# Fitting a minibinder to a DUF4377 domain-containing protein

The surface this binder covered, on a DUF4377 domain-containing protein from Bacteroidota, comprised a short helix, the loop and strand after it, and the end of the chain. It mixed aromatic and aliphatic side chains with charged groups and accessible backbone.

The target sequence: MRKYLFSALLLALVAVVSCNKDKNLVKATVVDTGDLASGGCGYLLKLEGEDKPVRPSNLPTAYMHEGFKVKVKFDRDGGGEVCSIYPKYDFIEIIQLTIIKPDLD

The starting binder, a helical minibinder of 68 residues: QYFIIYRRIRSRRFRRRIRRALRRIRRLRRRSRSRRRRRFLEYLEEQILRGDITEEEIEEIEYIIDEL

All structures and binding changes here were computational predictions, not observations. Each mutant was built from and compared with the working design, the best sequence up to that point.

## R37T

Binder R37, in helix 3, rested against target L104. Predicted binding deteriorated after R37T. Threonine still touched L104, so contact alone was apparently insufficient, and arginine's length, charge or preference for helices may have mattered.

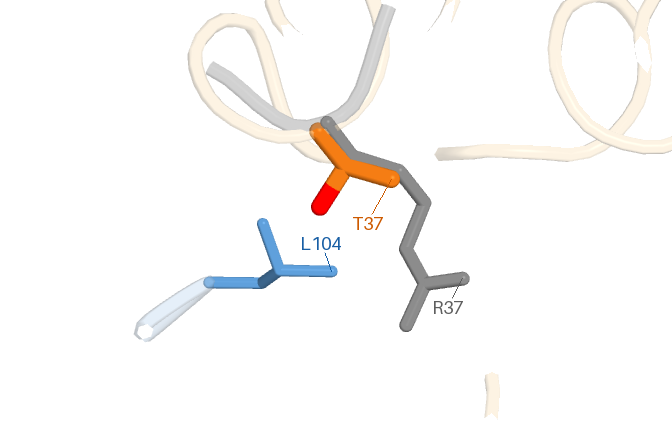
R37T beside target L104, with the old side chain gray, the new one orange and target residues blue. Only one of the repeated predictions is pictured each time, with dashes for its possible hydrogen bonds; only those that persist from model to model count as bonds in the text.

## I4H

Binder I4, in helix 1, had no consistent contact with the target. With I4H, the complex was predicted to be about as stable as before, and the substitution was not kept. Histidine also stayed off the interface, although binder R36 gained a hydrogen bond to the backbone of target D105.

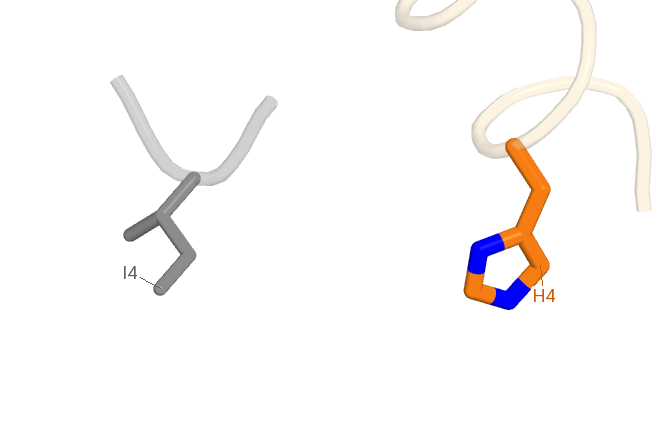
I4H, with the old binder laid onto the new pose and no target residue close enough to draw.

## R37I

Isoleucine replaced binder R37, the neighbor of target L104. This mutant underperformed the working design by a wide predicted margin. It could not be placed reliably on the target. Like threonine, isoleucine is uncharged and branches near the backbone, which may have suited this helical position poorly.

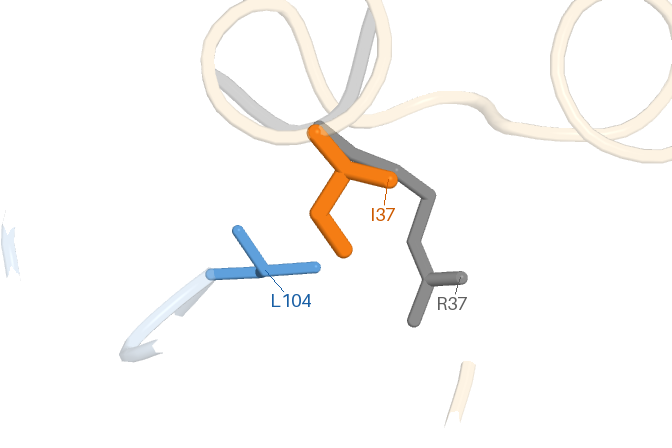
R37I beside target L104, with the mutant laid onto the earlier design's pose.

## Y43E/E60Q

Binder Y43, in helix 3, lay against target A62, H65 and F68 and hydrogen-bonded to the M64 backbone. Binder E60, in helix 4, touched target P60. Carrying Y43E/E60Q, the binder was expected to be little different from the working design, which stayed unchanged.

E43 touched target H65 and F68 and hydrogen-bonded to H65, while Q60 kept target P60 and bonded to the T61 backbone. Binder R36 and Q47 gained hydrogen bonds to the backbones of target D105 and A62, respectively, and binder L68 lost target L104. New polar contacts may have offset lost packing.

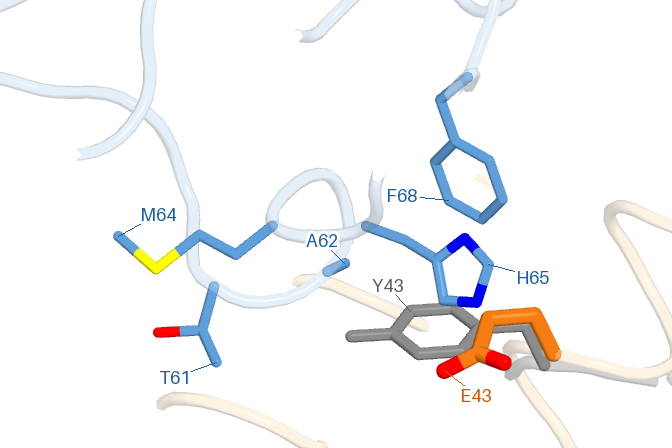
Y43E among target T61, A62, M64, H65 and F68.

## S34I/Y43Q

Binder S34, in a loop, only grazed target L104, while Y43 spanned target A62, M64, H65 and F68. According to the model, S34I/Y43Q likely diminished binding greatly. No dependable arrangement emerged, and the loss could not be assigned to either substitution.

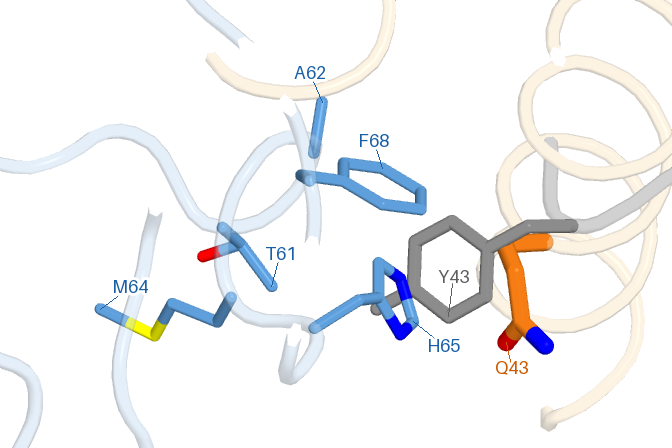
Y43Q among target T61, A62, M64, H65 and F68.

## Y43F/E60F

This mutant removed the hydroxyl from binder Y43, near target M64, and put a ring in place of E60, beside target P60. Next to the working design, it was predicted to bind far worse. Its placement was uncertain. A lost hydrogen bond or crowding at the proline could have contributed.

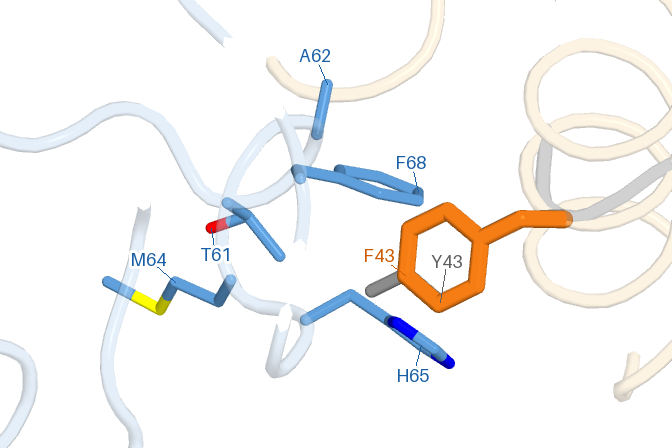
Y43F laid onto the earlier design's pose, near target T61, A62, M64, H65 and F68.

## E60V

Binder E60, lying against target P60, became valine. Predicted binding improved greatly, and E60V entered the working design. Valine only brushed target P60 and A62, so added packing did not explain the gain. Removing a charge beside these nonpolar residues, without adding bulk, may have made them easier to cover, since a carboxylate is costly to pull away from water.

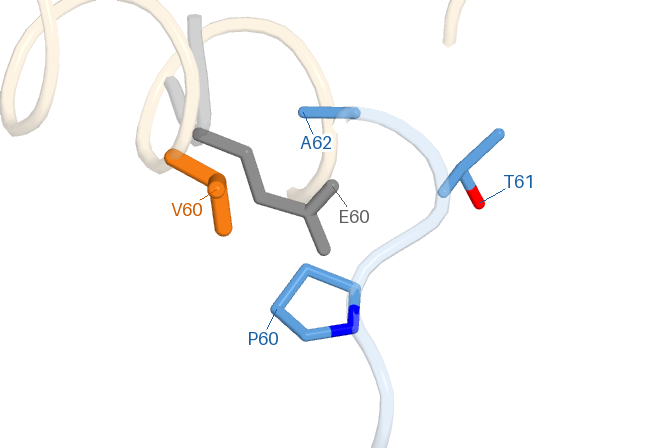
E60V beside target P60, T61 and A62.

## R37I/F40I

Binder F40, in helix 3, nestled among target Y63, F68, P102 and L104, and R37 shared the L104 contact. With R37I/F40I, the modelled complex was much less stable. It had no trustworthy geometry. Losing the ring may have hurt, but R37I had already fared badly alone.

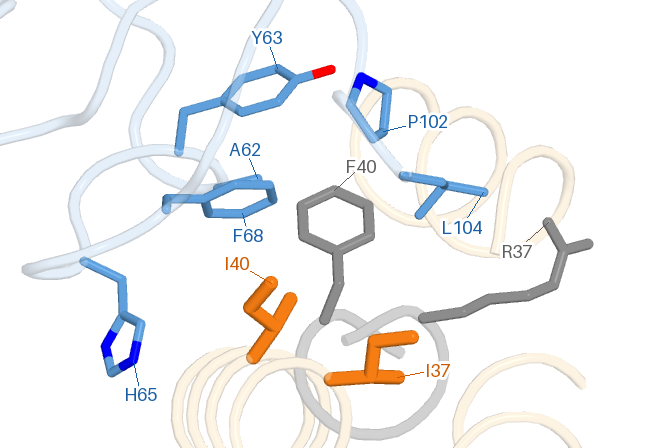
R37I/F40I with target A62, Y63, H65, F68, P102 and L104.

## S34E

Glutamate replaced binder S34, the loop residue skimming target L104. In the prediction, this mutant fell far short of the working design. No clear contacts were available to explain why. Together with S34I/Y43Q, the result suggested that the loop needed a small side chain here.

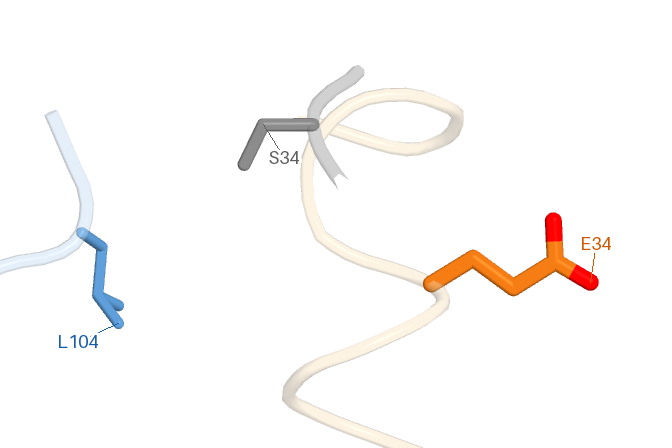
S34E near target L104, with the mutant laid onto the earlier design's pose.

## F40Y/V60F

Binder F40 occupied the hydrophobic patch around target Y63 and F68, while V60 lightly touched target P60 and A62. Carrying F40Y/V60F, the binder was predicted to be far weaker. The model found no convincing fit. Either a buried hydroxyl or an oversized ring might have interfered, and both mutants containing binder F60 had now done poorly.

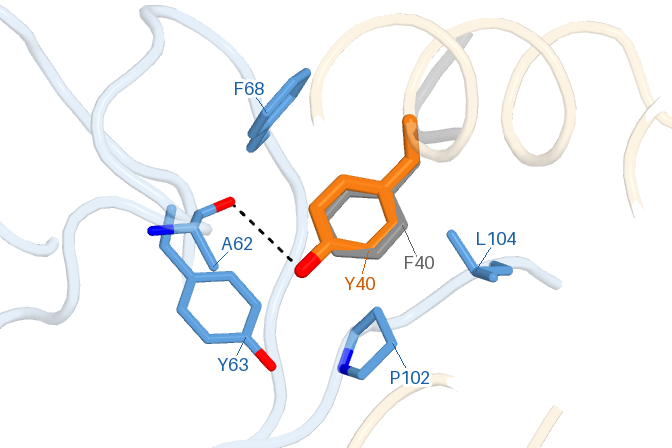
F40Y among target A62, Y63, F68, P102 and L104.

## R36Y/R39P

In helix 3, binder R36 lay against target K69 and L104 and hydrogen-bonded to the D103 backbone. Binder R39 touched target F68 and bonded to H65 and the E66 backbone. The model indicated that R36Y/R39P likely diminished binding severely. The complex was poorly defined. Proline tends to break helices, although losing either arginine might have been enough.

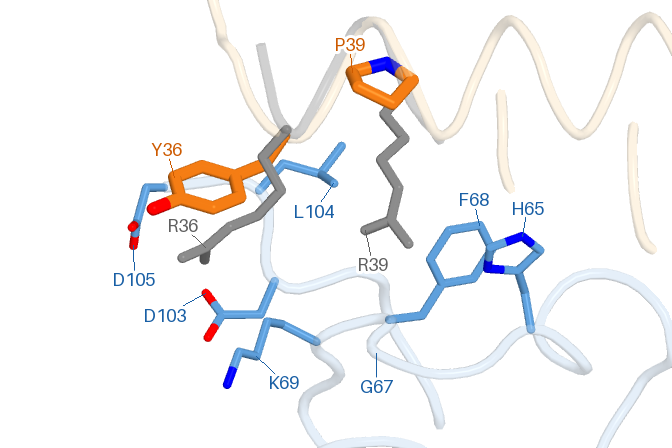
R36Y/R39P laid onto the earlier design's pose, near target H65, F68, K69, D103 and L104.

## R36I

Isoleucine replaced binder R36, which reached target K69, D103 and L104. Compared with the working design, this mutant bound far worse in the model. Its position on the target was unresolved. Isoleucine is shorter and its side chain cannot donate hydrogen bonds, so it probably could not reproduce arginine's link to the target backbone.

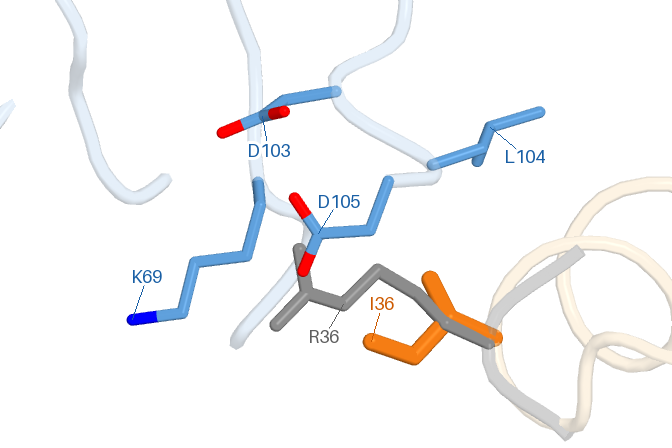
R36I laid onto the earlier design's pose, near target K69, D103, L104 and D105.

## E57R

Binder E57, in helix 4, hydrogen-bonded to target T61, and E57R reversed its charge. Computed binding deteriorated sharply. No reliable complex resulted. Glutamate can accept a hydrogen bond, whereas arginine's side chain is a donor, which may have left it mismatched with T61.

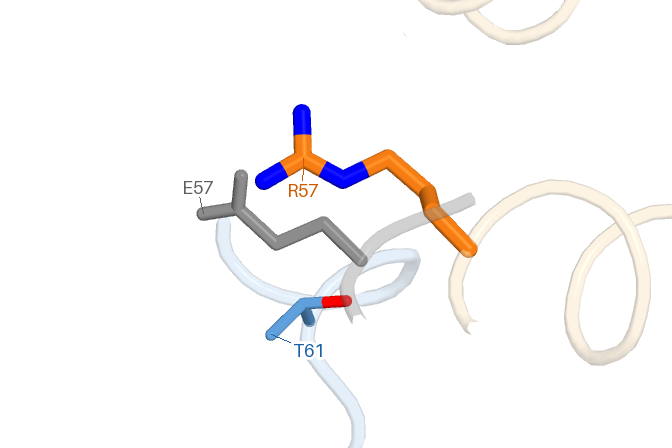
E57R beside target T61.

## R39S

Serine replaced binder R39, which contacted target H65, E66 and F68. The resulting complex was expected to be far less stable. Its arrangement remained in doubt. Serine was probably too short to reach these partners, suggesting that losing this arginine was costly even without a proline in the helix.

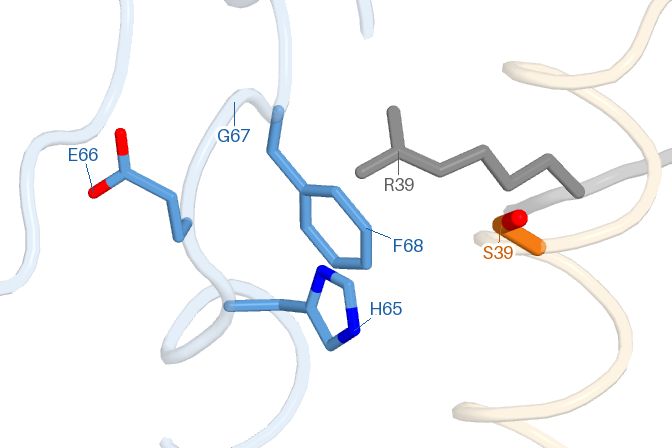
R39S with target H65, E66, G67 and F68.

## R36Y

Here tyrosine was tried alone in place of binder R36, beside target K69, D103 and L104. The mutant trailed the working design badly in predicted binding. It could not be positioned with confidence. As with isoleucine, the likely problem was losing a flexible, positively charged donor near the target's acidic tail.

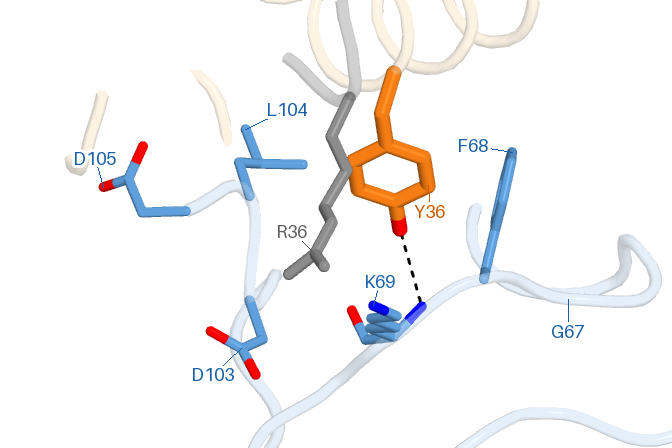
R36Y with target G67, F68, K69, D103, L104 and D105.

## R37M/F40M

Binder R37 and F40 both touched target L104, and F40 also met Y63, F68 and P102. With methionine at both positions, the binder was predicted to be weaker than the working design. M37 retained target L104, while M40 kept Y63, F68 and P102 but lost L104. A flexible chain may have filled the patch less completely than a ring, though the two substitutions were not separated.

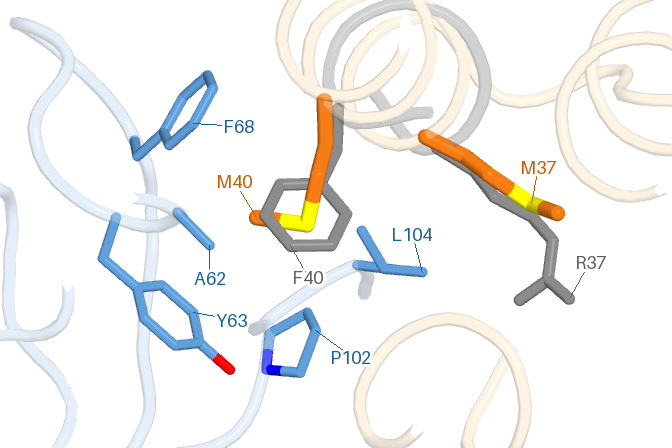
R37M/F40M among target A62, Y63, F68, P102 and L104.

## E57S

Binder E57, the hydrogen-bond partner of target T61, became serine. By the model's account, this likely diminished binding greatly. No well-defined pose emerged. Since arginine had also fared poorly, the position seemed to need both glutamate's reach and its carboxylate.

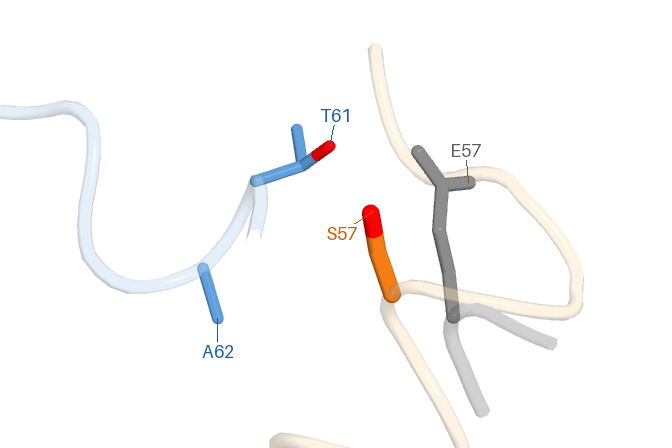
E57S beside target T61 and A62.

## R29L/Q47V

Binder R29, in helix 2, made no lasting target contact, and Q47, in helix 3, just grazed target T61. Next to the working design, R29L/Q47V was predicted to bind better, and both substitutions were kept.

L29 stayed off the interface, while V47 settled against target T61. Binder Y43 gained packing with target M64, and binder I64 lost target P102. Valine's fit against threonine was a plausible explanation, but an indirect contribution from L29 could not be excluded.

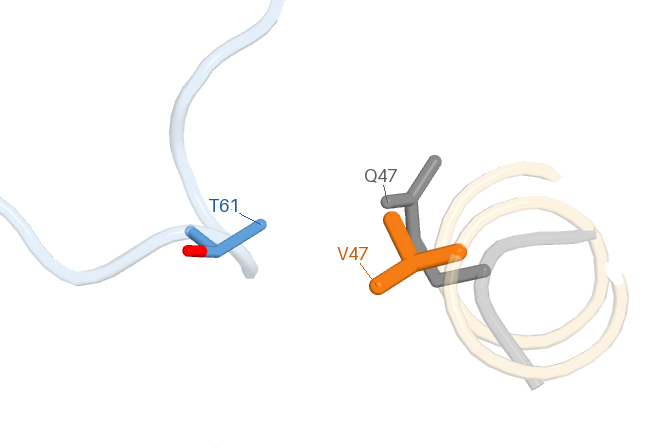
Q47V beside target T61.

## R36L/R37N

Binder R36 now hydrogen-bonded to the backbones of target D103 and D105 and touched K69, and both R36 and R37 leaned on target L104. Predicted binding deteriorated steeply after R36L/R37N. The model gave no credible placement. Losing the arginines' reach and charge was a likely cause, consistent with earlier mutants at both positions.

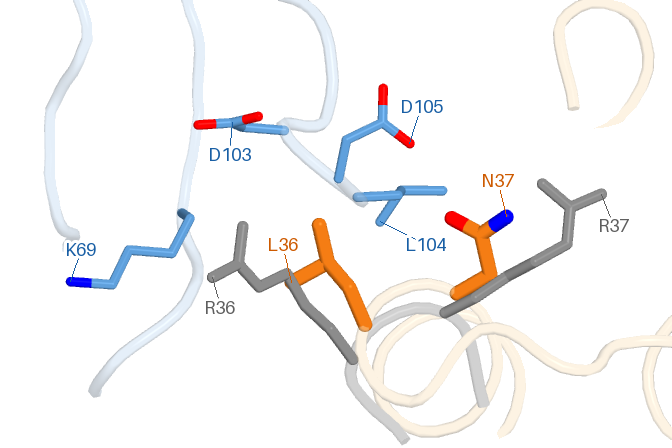
R36L/R37N laid onto the earlier design's pose, near target K69, D103, L104 and D105.

## What this target wanted from a binder

The best design carried R29L/Q47V/E60V and was predicted to bind far better than the start, with a confidently modelled interface.

Its sequence: QYFIIYRRIRSRRFRRRIRRALRRIRRLLRRSRSRRRRRFLEYLEEVILRGDITEEEIEVIEYIIDEL

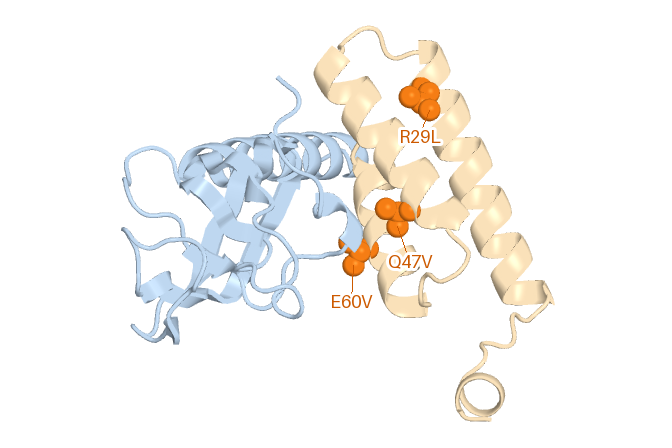
The whole final complex, with the target pale blue, the binder pale orange and side chains that differ from the start as orange spheres.

The predictions favored an interface carried by binder helices 3 and 4. At its center, binder F40 filled the patch formed by target Y63, F68, P102 and L104. Binder Y43 combined ring packing with hydrogen bonds to the target T61 and M64 backbones, although glutamate was tolerated there alongside E60Q. Neither aromatic residue was changed alone. Binder L44 and I64, never varied, added nonpolar contacts with target A62 and Y63, respectively.

Around that center, the predictions favored long, charged binder side chains: R36 and R37 at the target's tail, R39, which had reached the target H65 loop in an earlier working design, and E57 at target T61. Compact nonpolar residues suited the surface at target P60 and T61, clearly for binder V60 and more tentatively for V47, which arrived with L29.

The predictions argued against replacing those arginines or E57, or enlarging binder S34. With less certainty, because the substitutions came in pairs, they also disfavored altering binder F40 or putting a bulky ring at binder position 60.